# A minibinder for an enterobacterial TUDOR domain protein

The target is the hypervirulence associated protein TUDOR domain-containing protein from Enterobacterales, possibly represented here by a single domain.

Target sequence: MTFKLGDEVSWISSASGITKKKIGNVVDVIAPGVSVHKSKFKDDLDASTIPRKEESYVVCVGPRPGSRAKPKYYWPRVSALSLHKDK

Starting design: MREEMEDYIDWLDNVLQNQEKLSEKTIKRIERIIEKFKRHFGGKLGKEFEEREREFDEGVKNGDFEKLKDAIDKLFGRILRMLKEEEANQ

Co-folded model of the target and the binder:
């Protein structure tokens, strides 16, 4: 579906058998066919230069409470995203 | 060692979402990570691991990024399981 700046979104991703639910905020909206490297978050993403054919979103996930880690930036597939309902 | 591998898997999770085709830089970093843990285990990772390594090499050679990502995912998972087993035996 579509989202806007500031929306709190969630998705599930996994790597190597470890599955995590991620919750973050939309910080950039990337138009169809536009390289994510035009985002002001390009240096935070280490993303490929290949544009996506549909509108997509850069999502910022803050560190866990009590952590000194920096926020992480993701460019998830839109089909995985949902508006995060309270919880 | 186990915590370090979990950090690499967190990094991999990010890469898999952000890179549709894995960059040459990313592939080289993954190779270095795999080699580091192969040395840790004295190269004794088993037949299943060797099969995934062949799939990795084929993915790189053929530009088959789906096969490459799948192989990497399984290799990292195998390393983590072995590290957890090692830790449990201490």
């Amino acid at each position: 579906m579509t989202f806007k700046l500031g929306d709190e979104v969630s998705w599930i991703s996994s790597a190597s058998g470890i599955t995590k639910k991620k919750i973050g905020n939309v910080v950039d909206v990337i138009a169809p066919g536009v390289s994510v490297h035009k985002s002001k978050f390009k240096d935070d993403l280490d993303a490929s230069t290949i544009p996506r054919k549909e509108e997509s979103y850069v999502v910022c996930v803050g560190p866990r409470p009590g952590s000194r880690a920096k926020p992480k930036y993701y460019w998830p597939r839109v089909s995985a995203l949902s508006l995060h309902k309270d919880k | 060692m186990r915590e370090e591998m979990e950090d690499y898997i967190d990094w991999l999770d990010n890469v898999l979402q952000n890179q549709e085709k894995l960059s040459e830089k990313t592939i080289k970093r993954i190779e270095r990570i795999i080699e580091k843990f192969k040395r840790h285990f004295g190269g004794k990772l088993g037949k299943e691991f060797e099969e995934r390594e062949r799939e990795f090499d084929e993915g790189v050679k053929n530009g088959d990024f789906e096969k490459l990502k799948d192989a990497i995912d399984k290799l990292f998972g195998r390393i983590l399981r072995m590290l957890k087993e090692e830790e449990a035996n201490q």

The starting design is a helical minibinder of 90 residues. Its first helix lies across the target strand bearing W11, S13 and A15, with nonpolar contacts toward target A15 and I18 and salt bridges to target K20 and K22. The end of this helix and the following loop meet target Y73 to W75 and the stretch from L45 to R52. The fourth helix adds contacts around target S16.

All structures here are computed, so every effect on binding is a prediction and none is a measurement. Each candidate is built from, and compared with, the working design, the best one so far.

## L16E, N18V and Q19H

Binder L16 grazes target A15. N18, ending the first helix, hydrogen-bonds to the backbone of target L45, S48, Y73 and W75, while Q19 bonds to the backbone of target D46.

The prediction places this candidate below the working design, and no reliable bound structure emerges. Valine has no side-chain amide to serve the target's backbone groups, a plausible cost, although the other edits may contribute.

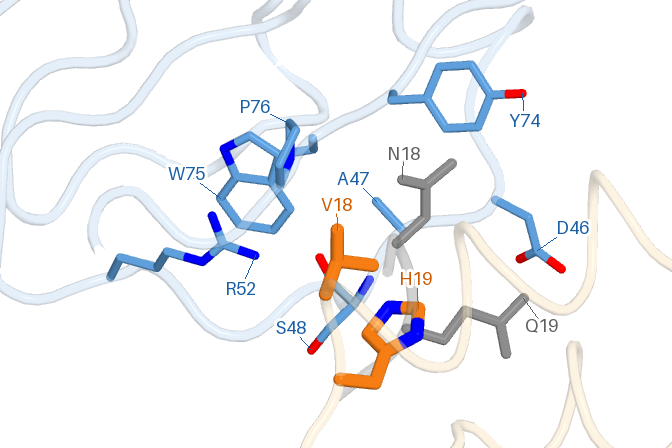
N18V and Q19H near target D46, A47, S48 and W75, with old side chains gray, new ones orange and target residues blue. Throughout, dashed lines are the polar contacts of just the one model drawn; the text follows the consensus of the predictions, so the two can differ.

## Q17L and E20Y

Binder Q17 hydrogen-bonds to target W11, S13 and R52 and rests against Y74. In the binder's loop, E20 forms a salt bridge with target R52.

For this pair, the model expects binding to fall, and it cannot place the binder with confidence. Leucine lacks glutamine's polar tip and tyrosine lacks glutamate's charge, so either could leave a target group without its partner.

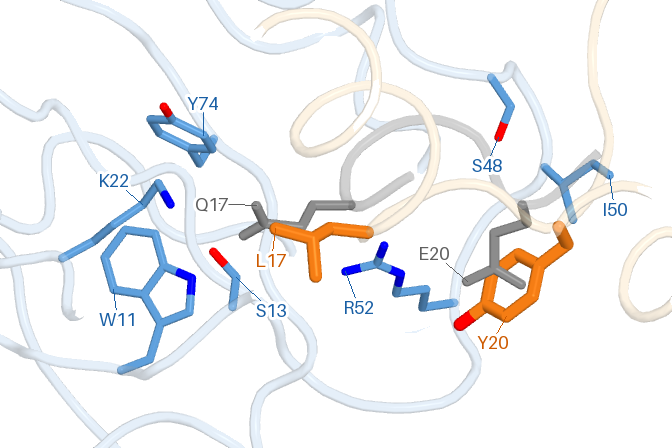
Q17L and E20Y, laid onto the earlier design's pose, near target W11, S13 and R52.

## D10Q, Q19W and G77N

Binder D10 pairs with target K20, and Q19 contacts target D46 and A47. G77, in the fourth helix, just brushes target S16.

These edits render the binder less potent in the prediction, with its position uncertain. Neutralizing D10 gives up a salt bridge, and the other edits add bulk close to target loops. Their separate costs are unknown.

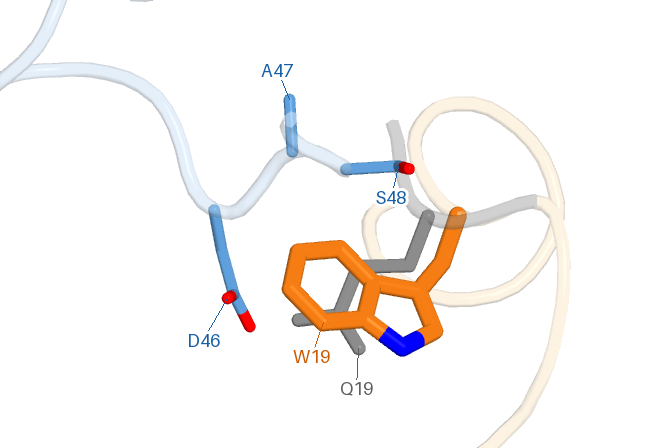
Q19W beside target D46, A47 and S48.

## Q17I and G77T

This candidate changes binder Q17, the partner of target W11 and S13, together with G77, which lies near target S16.

In this model, the pair appears to leave the binder worse at binding, without a dependable docked arrangement. Isoleucine cannot make the amide's hydrogen bonds. Both new residues also branch at the beta carbon, which helices tend to disfavor.

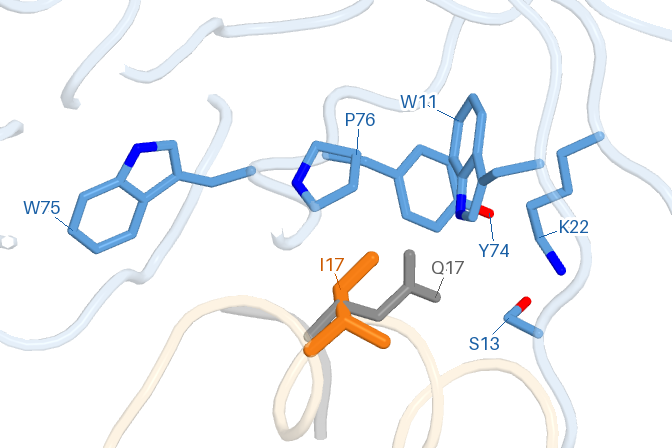
Q17I, laid onto the earlier design's pose, near target W11, S13 and Y74.

## E20D and L75M

Binder E20 pairs with target R52 and hydrogen-bonds through its backbone to target S48. L75, in the fourth helix, has no persistent target contact.

With these edits, predicted binding appears enhanced, and the candidate becomes the working design. D20 keeps the old contacts and adds a salt bridge to target R77, which also gains a backbone hydrogen bond with binder Q17. The shorter acid probably sits better between the arginines. M75 stays off the interface, though an indirect contribution remains possible.

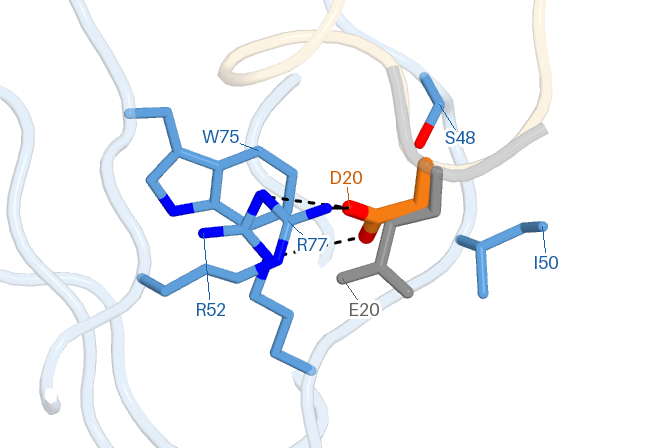
E20D with target S48, R52 and R77.

## I9K and L12Y

In the first helix, binder I9 lies against target A15, S16 and I18, and L12 also meets target A15.

The edits are predicted to weaken binding greatly, and no convincing complex forms. Lysine brings charge to a largely nonpolar patch, while tyrosine may be too large for the space beside A15.

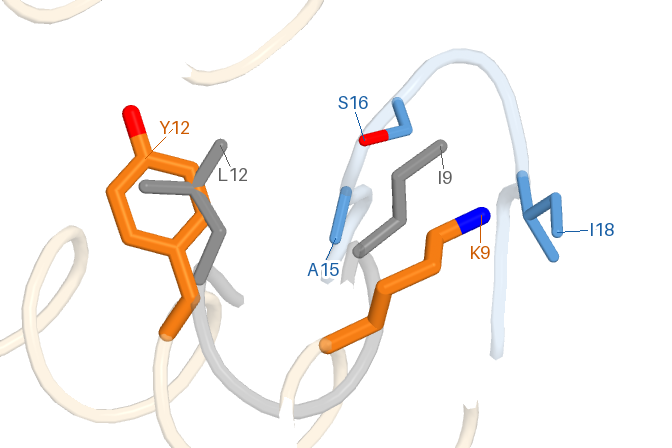
I9K and L12Y near target A15, S16 and I18.

## I9V, N14D and D20S

Binder I9 covers the patch around target I18. N14 hydrogen-bonds to the backbone of target Y73 and leans on Y74, while D20 pairs with target R52 and R77.

The computed comparison puts this candidate behind the working design. V9 keeps the same neighbors. D14 gives up the backbone bond for a salt bridge to target K72 and a hydrogen bond to Y74. S20 bonds to target S48 but loses the arginine pairings, and binder Q17 loses its bonds to target S13, R52 and R77. The new contacts apparently fail to repay these losses.

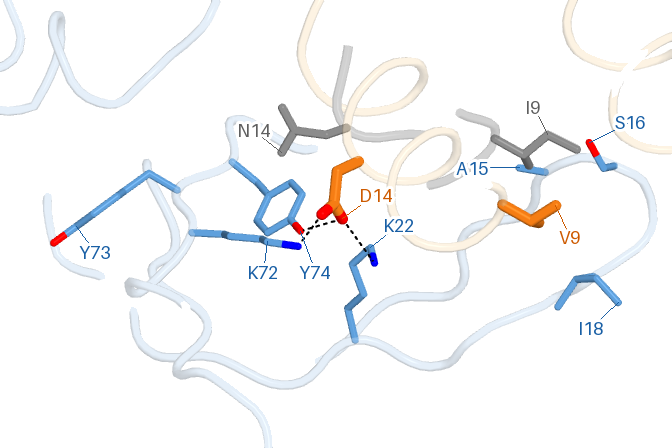
I9V and N14D with target A15, I18, K72, Y73 and Y74.

## D13L, L16Y and Q17E

Binder D13 hydrogen-bonds to target S13 and pairs with K22. L16 lightly touches target A15 and R77, and Q17 bonds to target W11, S13, R52 and R77.

Here the model expects binding to decline. L13 rests on target S13, S14, A15 and K20 but makes none of the aspartate's polar interactions. Y16 meets target A15 and bonds through its backbone to R77. E17 keeps the bonds to target W11 and R52 but loses those to S13 and R77. Added packing seems a poor exchange for polar partners at target S13 and K22.

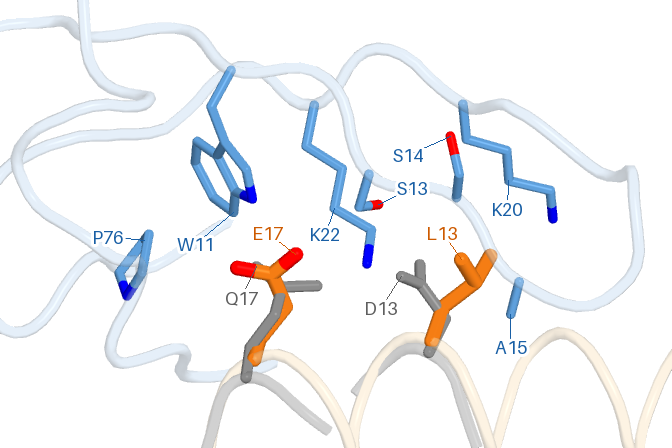
Q17E and D13L near target W11, S13, K20 and K22.

## Q17A and K21P

The amide of binder Q17 reaches target W11 and S13, while K21, in the loop, lies against target I50.

This pair is predicted to make the binder far less potent, and the bound arrangement is unresolved. Alanine removes the amide and most of the surface available to target Y74. Proline may also distort the loop that presents binder D20.

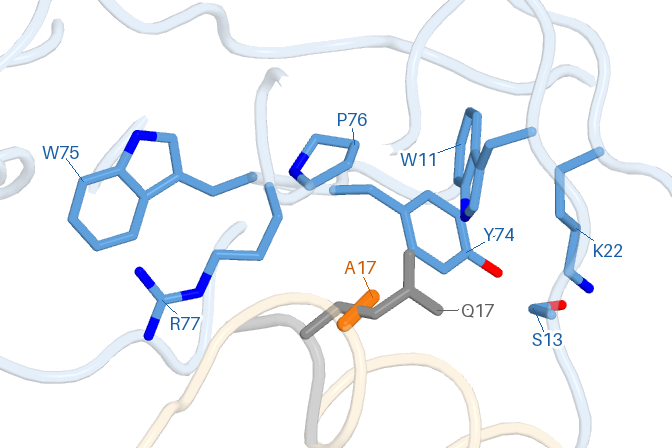
Q17A near target W11, S13 and Y74.

## Q19Y and D73Y

Binder Q19 hydrogen-bonds to target D46 and rests on A47. D73, in the fourth helix, is hydrogen-bonded to target S16.

In the model, these edits leave the binder much worse at binding, with no trustworthy placement. Each puts a large ring where a smaller polar group meets a target loop, so crowding and lost hydrogen bonds are both plausible.

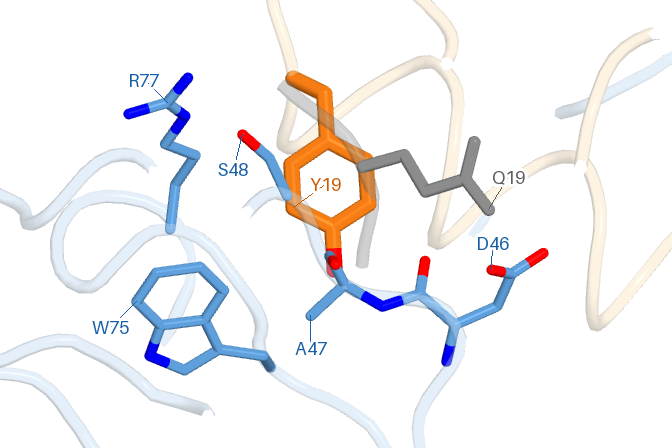
Q19Y beside target D46, A47 and S48.

## D13W, N18F and F76N

Binder D13 engages target S13 and K22, and N18 bonds to the backbone of target S48, Y73 and W75. F76 makes only glancing contact with target S16.

With these changes, computed binding appears sharply diminished, and the model settles on no clear complex. Neither aromatic ring can reproduce the polar contacts it displaces. Removing the nonpolar bulk of F76 could also loosen the binder's own fold.

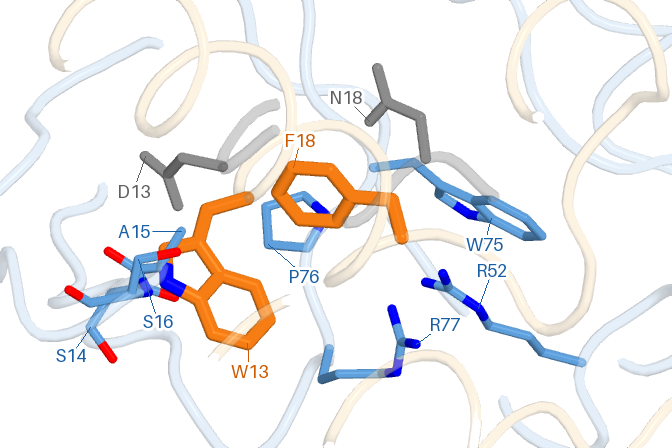
N18F and D13W, laid onto the earlier design's pose, near target S14, A15, R52 and W75.

## L16F, K21R and G77A

Binder L16 skims target A15 and R77, K21 rests on target I50, and G77 makes slight contact with target S16.

Together the edits strengthen predicted binding, and all are carried into the working design. F16 now sits against target A15 and A77 against target S16, while R21 only brushes target S48 and I50. Binder N18 gains contact with target Y74. Binder L80 leaves target I18, and binder K69 no longer lies close to the like charge of target R77.

Closer packing is a likely reason, and alanine also favors a helix more than glycine does. No edit is isolated, however. The earlier tyrosine at position 16 also reached target A15, in a candidate that fared worse, so a ring there is no guarantee.

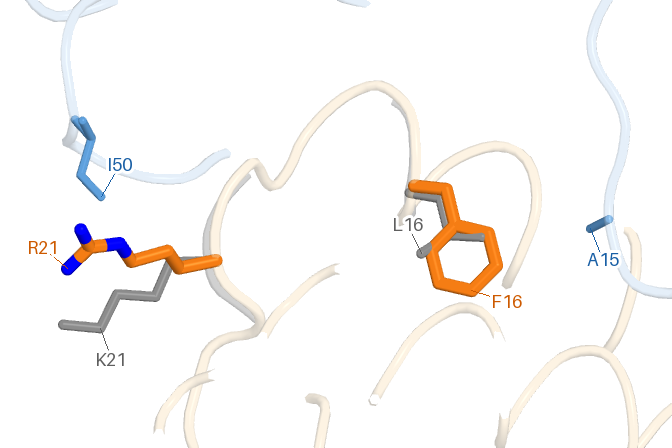
L16F and K21R with target A15 and I50.

## I30V and F41L

Binder I30 and F41 lie in the second helix, and neither has lasting contact with the target.

The prediction ranks this candidate above the working design, which it replaces. The new residues also stay clear of the target. Binder L80 regains target I18, while Q17 loses its bond to target R77 and D73 packs less against target S16. These contacts do not explain the gain, which may come from repacking within the binder.

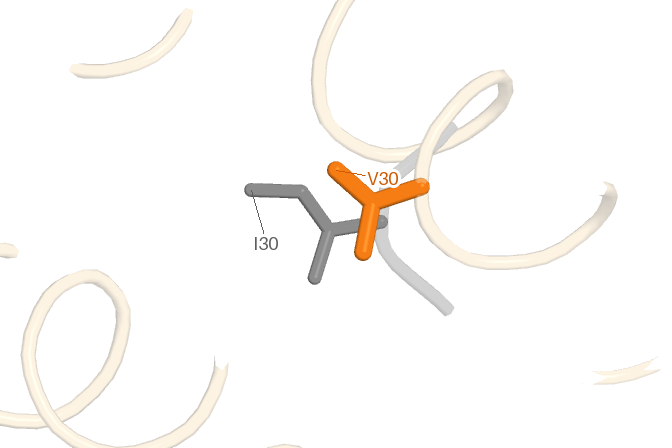
I30V, with no target residue close enough to be drawn.

## I9R, D10T and L12M

Binder I9 and L12 meet the surface around target A15, and D10 pairs with target K20.

For this combination, the model expects binding to fall steeply and finds no secure placement. Arginine, like lysine before it, puts charge against a mostly nonpolar patch. Threonine forfeits the salt bridge, and methionine may fit target A15 less well than leucine.

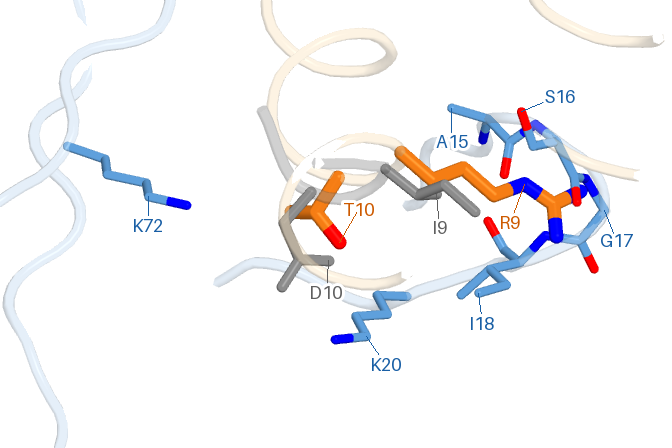
I9R and D10T, laid onto the earlier design's pose, near target A15, I18 and K20.

## L12F and D73T

Binder L12 rests on target A15, and D73 hydrogen-bonds to both the side chain and backbone of neighboring target S16.

These edits render the binder far less potent in the model, and its position is again doubtful. Phenylalanine may crowd A15, while threonine's hydroxyl probably cannot match the reach and bonding of a carboxylate.

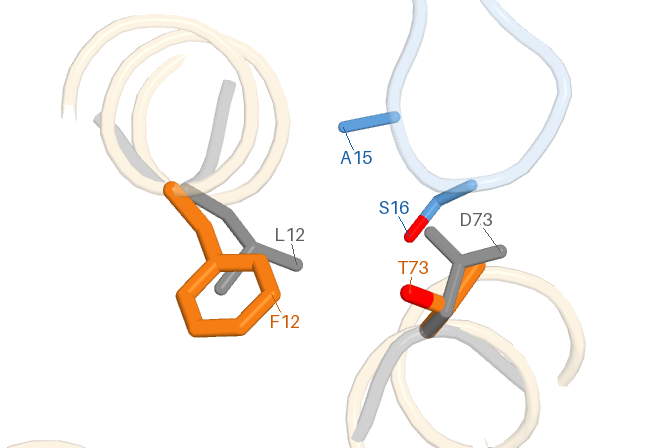
D73T and L12F, laid onto the earlier design's pose, beside target A15 and S16.

## L12V and N14S

Binder L12 contacts target A15, while N14 bonds to the backbone of target Y73 and lies against Y74.

In this model, the pair appears to leave the binder far worse at binding. V12 scarcely reaches target A15, and S14 keeps contact with target Y74 but loses the Y73 bond. Binder N18 also loses target Y73 and Y74, and Q19 loses a bond to target D46. New contacts from binder F16 to target R77, and from D73 to target A15 and S16, do not compensate. The shorter side chains probably let the first helix slip from its seat.

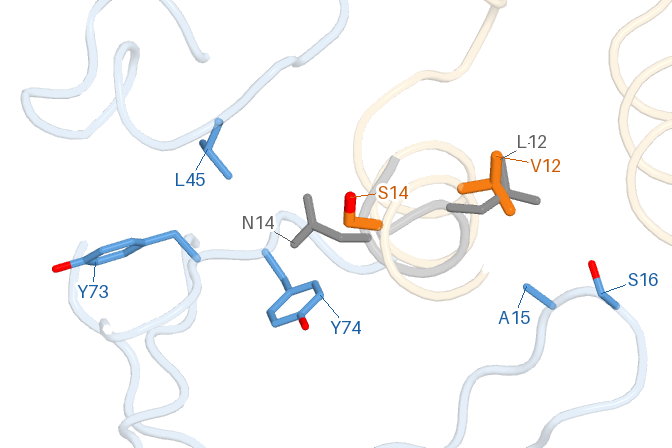
N14S and L12V near target A15, Y73 and Y74.

## What this target wants from a binder

The best design overall carries L16F, E20D, K21R, I30V, F41L, L75M and G77A. It is predicted to bind far better than the start, and its interface is modelled with confidence.

Final design: MREEMEDYIDWLDNVFQNQDRLSEKTIKRVERIIEKFKRHLGGKLGKEFEEREREFDEGVKNGDFEKLKDAIDKMFARILRMLKEEEANQ

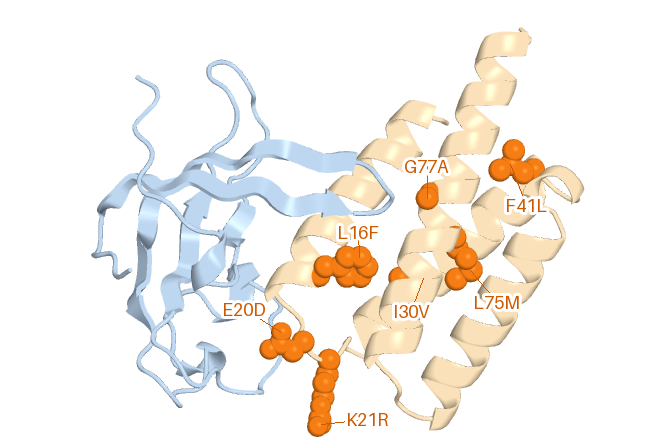
The whole final complex, with the target pale blue, the binder pale orange and the side chains that differ from the start as orange spheres.

Because edits always came in groups, preferences at single positions are inferences. The predictions favor a polar center built from binder amides: N14 for the backbone of target Y73, Q17 for target W11 and S13, N18 for the backbone of target L45, Y73 and W75, and Q19 for target D46. They also favor aspartates at binder positions 10, 13 and 20, facing target K20, K22 and the R52 and R77 pair respectively, and at position 73, bonding to target S16.

Around target A15, S16 and I18, the predictions favor closely fitted nonpolar side chains: binder I9, L12, F16, A77 and L80. Every candidate that replaces L12, whether with something larger, smaller or more flexible, fares far worse. Binder R21 rests on target I50, and conservative edits away from the interface can help too.

The predictions argue against positive charge at binder position 9, against resizing L12, and against trading the interface amides and acids for nonpolar or aromatic side chains.